# Fitting a minibinder to a bacterial CENP-V/GFA domain-containing protein

This site on a bacterial CENP-V/GFA domain-containing protein mixes leucines and alanines with charged side chains and exposed backbone. A binder has to cover the greasy patches while finding partners for the polar groups it shields from water. The effects described here come from a structural model, so structures and outcomes alike are plausible predictions that have not been measured.

Target sequence: MHTLTGACHCGNIHIAIALTQSPDRYAPRACDCDFCRKHGASYLSDPHGSMQLEVRDADFMVKYRHGSQLADFLLCSRCGVLIGVLYQDGNRRYGTVNCAALQQTAALGIPVSVSPRLLAGSEKTARWSALWFPDVVITTAKP

Starting binder, 63 residues: QKQTAEDANKALQDKKIAKALSKLMEQYGLTQAQYDRLVEEFYQSLKKDPKTAEKILKEILAQ

Backbone model:
Amino acid sequence: MHTLTGACHCGNIHIAIALTQSPDRYAPRACDCDFCRKHGASYLSDPHGSMQLEVRDADFMVKYRHGSQLADFLLCSRCGVLIGVLYQDGNRRYGTVNCAALQQTAALGIPVSVSPRLLAGSEKTARWSALWFPDVVITTAKP
Amino acid sequence: QKQTAEDANKALQDKKIAKALSKLMEQYGLTQAQYDRLVEEFYQSLKKDPKTAEKILKEILAQ
Repeated sequence: MHTLTGACHCGNIHIAIALTQSPDRYAPRACDCDFCRKHGASYLSDPHGSMQLEVRDADFMVKYRHGSQLADFLLCSRCGVLIGVLYQDGNRRYGTVNCAALQQTAALGIPVSVSPRLLAGSEKTARWSALWFPDVVITTAKP
Repeated sequence: QKQTAEDANKALQDKKIAKALSKLMEQYGLTQAQYDRLVEEFYQSLKKDPKTAEKILKEILAQ
């Protein structure tokens, strides 16, 4: 397991991910949709790894949906950083992280362009469950 | 309730597909980047041409 960490700029949302392979064996996925391009976003996940978020103030954690409205783009509203994307499938929560919010990214492979916008809704959700971190944990730290 | 049963069947089918793809990654020693590309190509081909999606799966398995 290889641990990468990150946060939004103001420190409200902290990220910890665990990868099952060496970081150089991953290629971040740069989504070519307009929203993701505006954020300069590329996404990292491992269906056998783990993703955890610690949120200090939930009032500044916001979710945004667009397109097919099937996934939540997670942002810190205090500092504007895009953290990642979440998909709820029944009791299971899948997620992927925006590499711009991570530290220790120099060892990752070179990003590749992807066009998930071309898929129908059920193909999108099937793709997410095959690619993304399963059972994402989100905790809120209380003062 | 009938839609709930259909949703459960769909979720089970998607889980079987994901498990099969993960077994192929382990069997052939794929990097995560190679696995991700396999998944991308499979789903991009599935809607356009199911025979192409099947061919892609067979070619990757042959390596």

Each round makes one or two swaps in the current lead, the best binder so far. Residues belong to the binder unless marked as the target's.

## Round 1: glycine in place of Ala18

Glycine in place of Ala18 leaves the prediction about level. In helix 1, alanine's methyl group rests on target Ala130, while glycine makes no lasting contact. That small touch seems dispensable, but the starting design remains the lead.

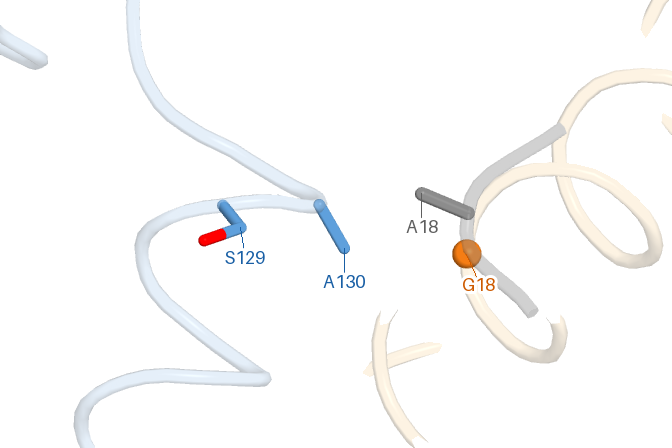
Glycine in place of Ala18 near target Ala130, with the old side chain gray, the new residue orange and target residues blue. Throughout, dashed lines are the polar contacts of just the one model drawn; the text follows the consensus of the predictions, so the two can differ.

## Round 2: tyrosine in place of Gln32

Tyrosine in place of Gln32 is predicted to destabilize the complex. At the start of helix 2, the glutamine makes backbone hydrogen bonds with target Gln21 and Arg25 and lies against target Tyr26 and Asp46. With tyrosine the model cannot place the binder reliably, perhaps because the ring is too bulky.

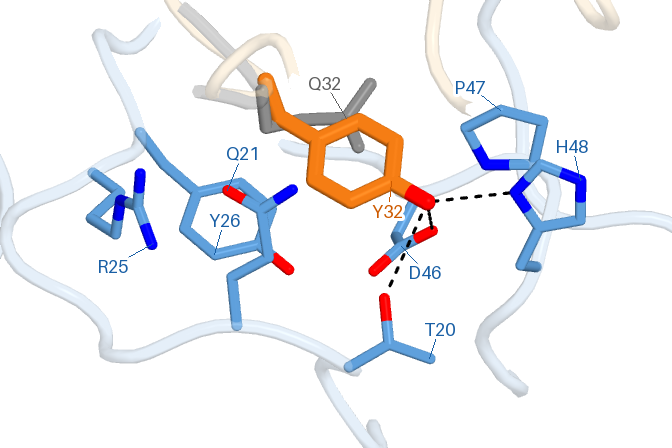
Tyrosine in place of Gln32, with target Gln21, Arg25, Tyr26 and Asp46.

## Round 3: phenylalanine in place of Tyr43

Phenylalanine in place of Tyr43 comes out ahead in the prediction and gives a new lead. This helix 2 ring still meets target Leu119, Ala126 and Arg127, and now reaches target Glu123. Without the hydroxyl, it probably settles more easily against their nonpolar portions.

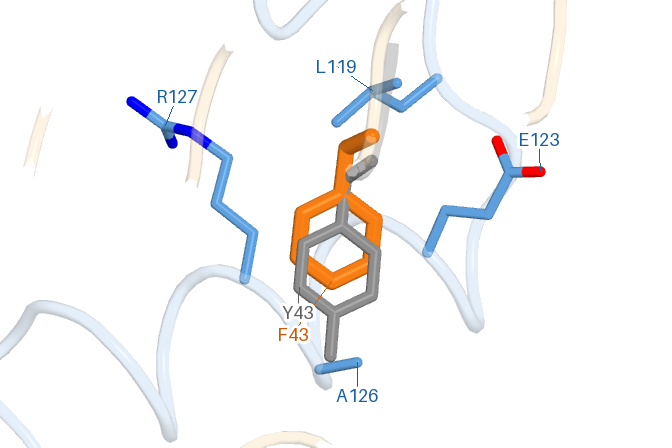
Phenylalanine in place of Tyr43, with target Leu119, Glu123, Ala126 and Arg127.

## Round 4: histidine in place of Leu30

With histidine in place of Leu30, the design is less likely to bind, by the model. This loop residue's backbone hydrogen bond moves from target Gln21 to target Arg25, and Ala33 gains contact with target Ala27. The loop may be shifting into a poorer arrangement.

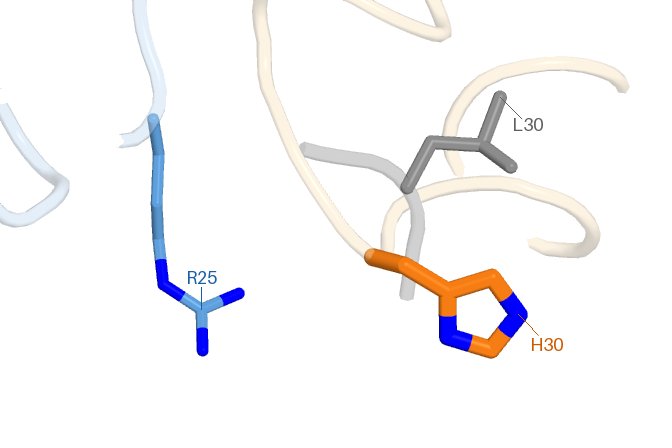
Histidine in place of Leu30, beside target Arg25.

## Round 5: aspartate in place of Glu40, alanine in place of Gln44

Aspartate in place of Glu40 and alanine in place of Gln44 together make little predicted difference, and neither is kept. On helix 2, the shorter acid preserves the salt bridge to target Arg127 but loses packing against it and target Val114. Alanine gives up only a glancing touch on target Ser115.

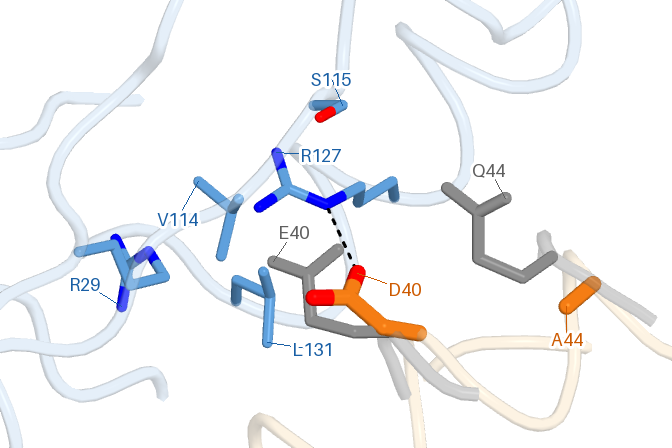
Aspartate and alanine in place of Glu40 and Gln44, with target Val114, Ser115 and Arg127.

## Round 6: lysine in place of Glu6, tyrosine in place of Ile17

Lysine in place of Glu6 with tyrosine in place of Ile17 falls far behind in the prediction, leaving no dependable binding arrangement. Neither original helix 1 residue steadily touches the target, so the contacts neither explain the loss nor single out a swap.

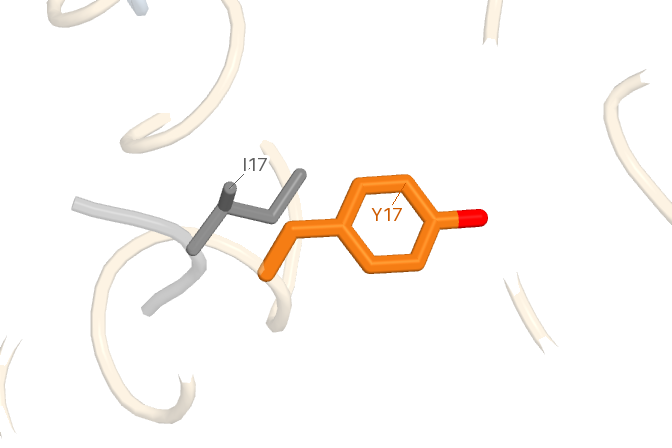
Tyrosine in place of Ile17, overlaid on the earlier design's pose.

## Round 7: leucine in place of Ala33

Leucine in place of Ala33 is predicted to destabilize the complex. It keeps the backbone hydrogen bond to target Arg25 but loses alanine's contact with target Tyr26. Neighboring Gln32 loses its own bond to target Arg25, although Tyr35 picks up target Pro47. The larger side chain may pry the start of helix 2 away.

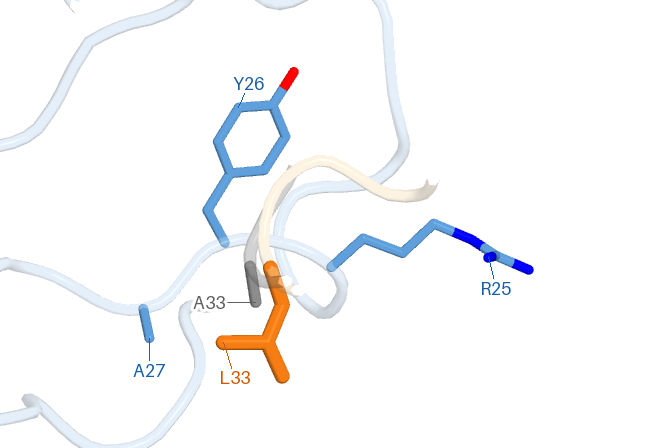
Leucine in place of Ala33, with target Arg25, Tyr26 and Ala27.

## Round 8: phenylalanine in place of Leu38

Phenylalanine in place of Leu38 leaves binding about as likely, by the model, and the lead stands. Neither side chain engages the target from this helix 2 position, which may be why the ring is tolerated.

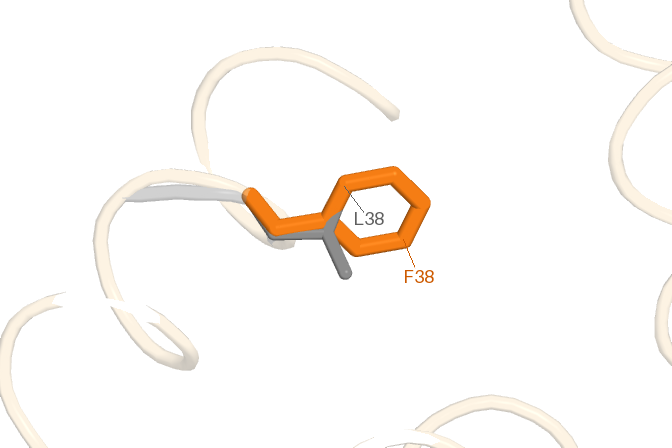
Phenylalanine in place of Leu38 in the binder.

## Round 9: leucine in place of Tyr35

Leucine in place of Tyr35 makes binding far less likely, by the model, and the binder's placement becomes uncertain. From helix 2, tyrosine covers target Ala130 and Leu131 and hydrogen-bonds to the former's backbone. Leucine lacks both the ring and the hydroxyl, and either loss could matter.

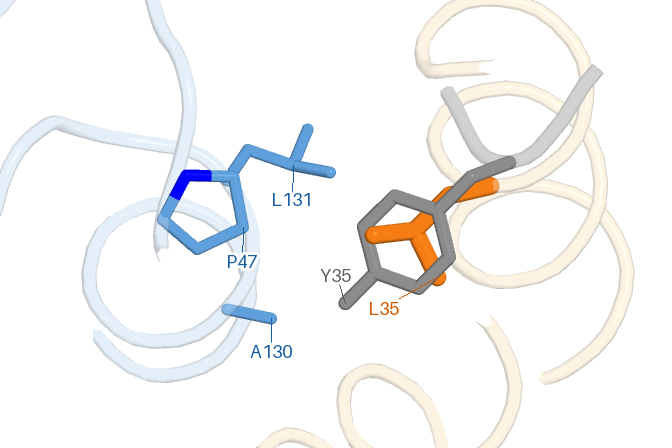
Leucine in place of Tyr35, with target Pro47, Ala130 and Leu131.

## Round 10: tyrosines in place of Ile17 and Phe43

Tyrosines in place of Ile17 and Phe43 are predicted to destabilize the complex severely, with no convincing fit. Ile17 has no steady partner, whereas Phe43 nestles among target Leu119, Glu123, Ala126 and Arg127. Restoring the hydroxyl undoes round 3, but the starting design accommodates Tyr43, so Tyr17 probably contributes in this setting.

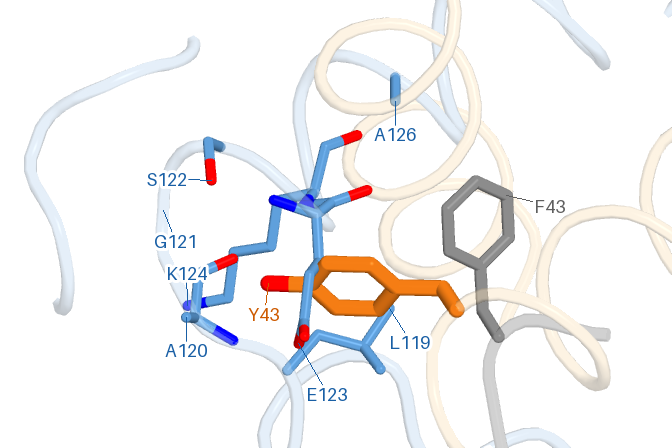
Tyrosine in place of Phe43, overlaid on the earlier pose, with target Leu119, Glu123 and Ala126.

## Round 11: asparagine in place of Lys10, methionine in place of Lys15

Asparagine in place of Lys10 plus methionine in place of Lys15 roughly ties the current lead in the prediction and is not adopted. Position 10 loses contact with target Ser122, and position 15 trades a salt bridge to target Asp89 for a brush with target Arg92 and Tyr94. Asp14 now touches target Thr125 and nears the like-charged target Asp89. These helix 1 contacts appear negotiable.

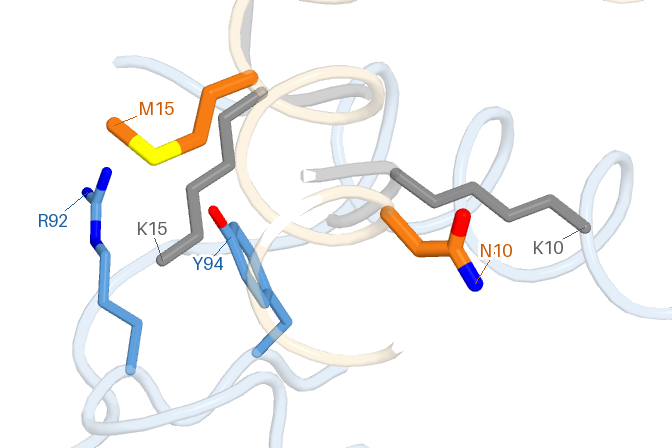
Asparagine and methionine in place of Lys10 and Lys15, with the old binder overlaid on the new pose, near target Arg92 and Tyr94.

## Round 12: tyrosine in place of Asp36

Tyrosine in place of Asp36 comes out far behind in the prediction. The helix 2 aspartate forms a salt bridge with target Arg29 and leans on target Leu131, while the variant has no trustworthy pose. Lost charge, added bulk or both could be responsible.

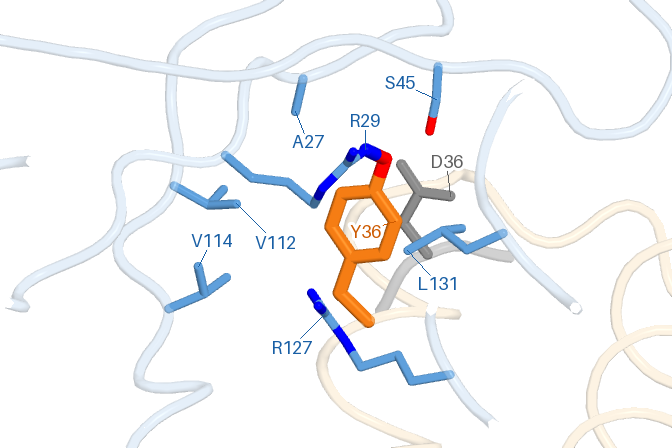
Tyrosine in place of Asp36, with target Arg29, Arg127 and Leu131.

## Round 13: leucine in place of Ala33, alanine in place of Asp36

With leucine in place of Ala33 and alanine in place of Asp36, the design trails in the prediction. Leu33 again keeps its backbone bond but loses target Tyr26. Ala36 forfeits the salt bridge and only grazes target Leu131. Leu33 is a setback alone, so the bridge's worth stays unclear. Still, a pose survives without the charge, suggesting that bulk matters in round 12.

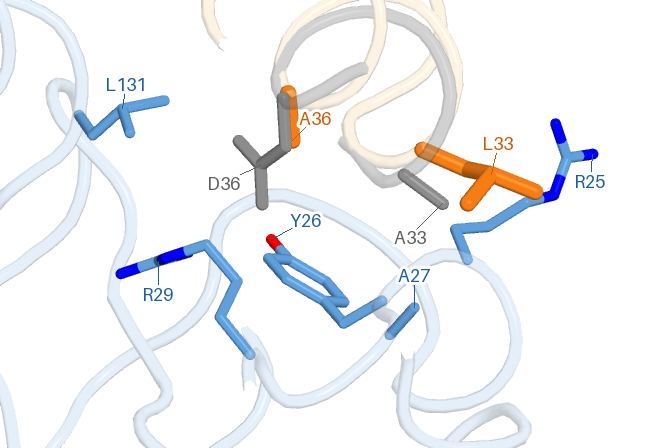
Leucine and alanine in place of Ala33 and Asp36, with target Arg25, Tyr26, Arg29 and Leu131.

## Round 14: lysine in place of Gln32

Lysine in place of Gln32 is predicted to destabilize the complex greatly. No reliable arrangement replaces glutamine's fit against target Gln21, Arg25, Tyr26 and Asp46, even though that aspartate could attract a positive charge. Since tyrosine also loses here, the spot seems to suit glutamine's size and neutral amide.

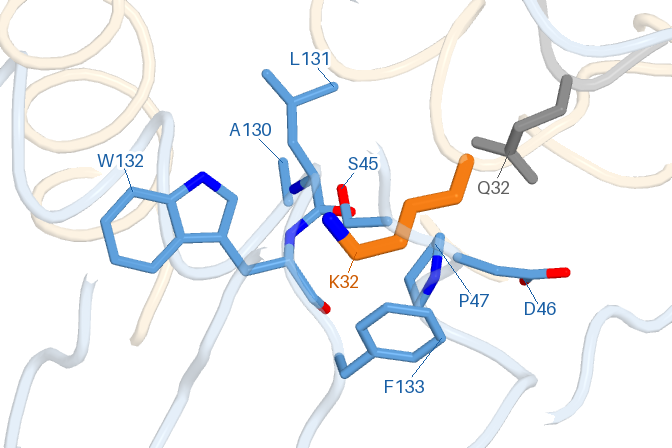
Lysine in place of Gln32, overlaid on the earlier pose, with target Asp46, Pro47 and Leu131.

## Round 15: methionine in place of Val39

Methionine in place of Val39 leaves the design much less likely to bind, by the model. Valine sits on target Ala130 and Leu131, whereas methionine meets target Arg127. Gln32, Ala33 and Phe43 lose target Asp46, Tyr26 and Ala126 respectively, and Asp14 approaches the like-charged target Glu123. The longer chain appears to unseat helix 2.

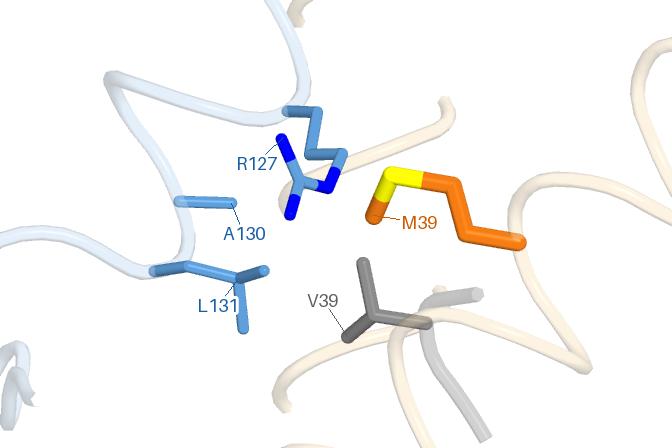
Methionine in place of Val39, with target Arg127, Ala130 and Leu131.

## Round 16: tyrosine in place of Ile17, aspartate in place of Glu40

Tyrosine in place of Ile17 with aspartate in place of Glu40 comes out far ahead in the prediction, and both are kept. Like isoleucine, Tyr17 has no steady target contact. Asp40 loses target Val114 but retains both packing and a salt bridge with target Arg127. Asp14 gains contact with target Glu123, and Ala33 with target Ala27. These modest changes do not explain so large a gain, and neither swap leads to an improvement in its earlier pairings, so the credit stays with the pair.

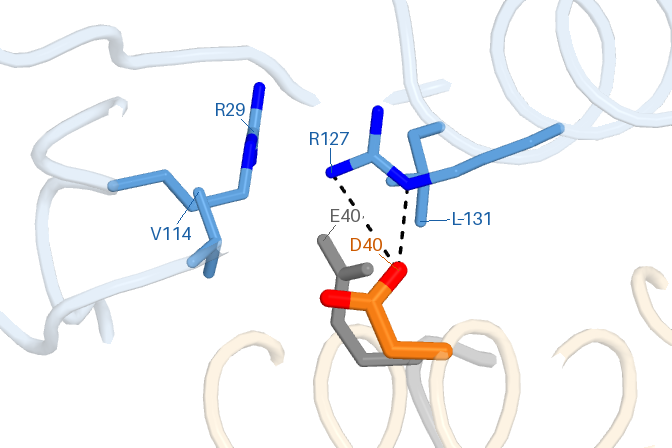
Aspartate in place of Glu40, with target Arg29, Val114, Arg127 and Leu131.

## What this target wants from a binder

The best design overall carries Tyr17, Asp40 and Phe43, and is far more likely to bind than the start, by the model.

Final binder: QKQTAEDANKALQDKKYAKALSKLMEQYGLTQAQYDRLVDEFFQSLKKDPKTAEKILKEILAQ

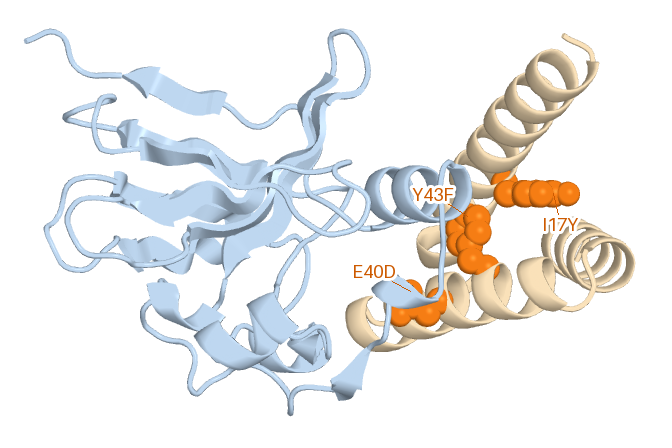
The whole final complex, with the target pale blue, the binder pale orange and the changed side chains as orange spheres.

The predictions favor an interface carried by helix 2. At its start, neutral Gln32 and small Ala33 hold the backbone against target Arg25. Tyr35 supplies a ring and a hydrogen bond at target Ala130, compact Val39 covers target Leu131, and position 43 prefers a ring without a hydroxyl. Acids at 36 and 40 pair with target Arg29 and Arg127, with Asp40 favored in company with Tyr17.

They disfavor larger side chains at 32, 33, 36 and 39, leucine at 35 and histidine at 30. Positions 10, 15, 18 and 38 tolerate the swaps tried, while Tyr17 has to be judged together with the swaps that accompany it.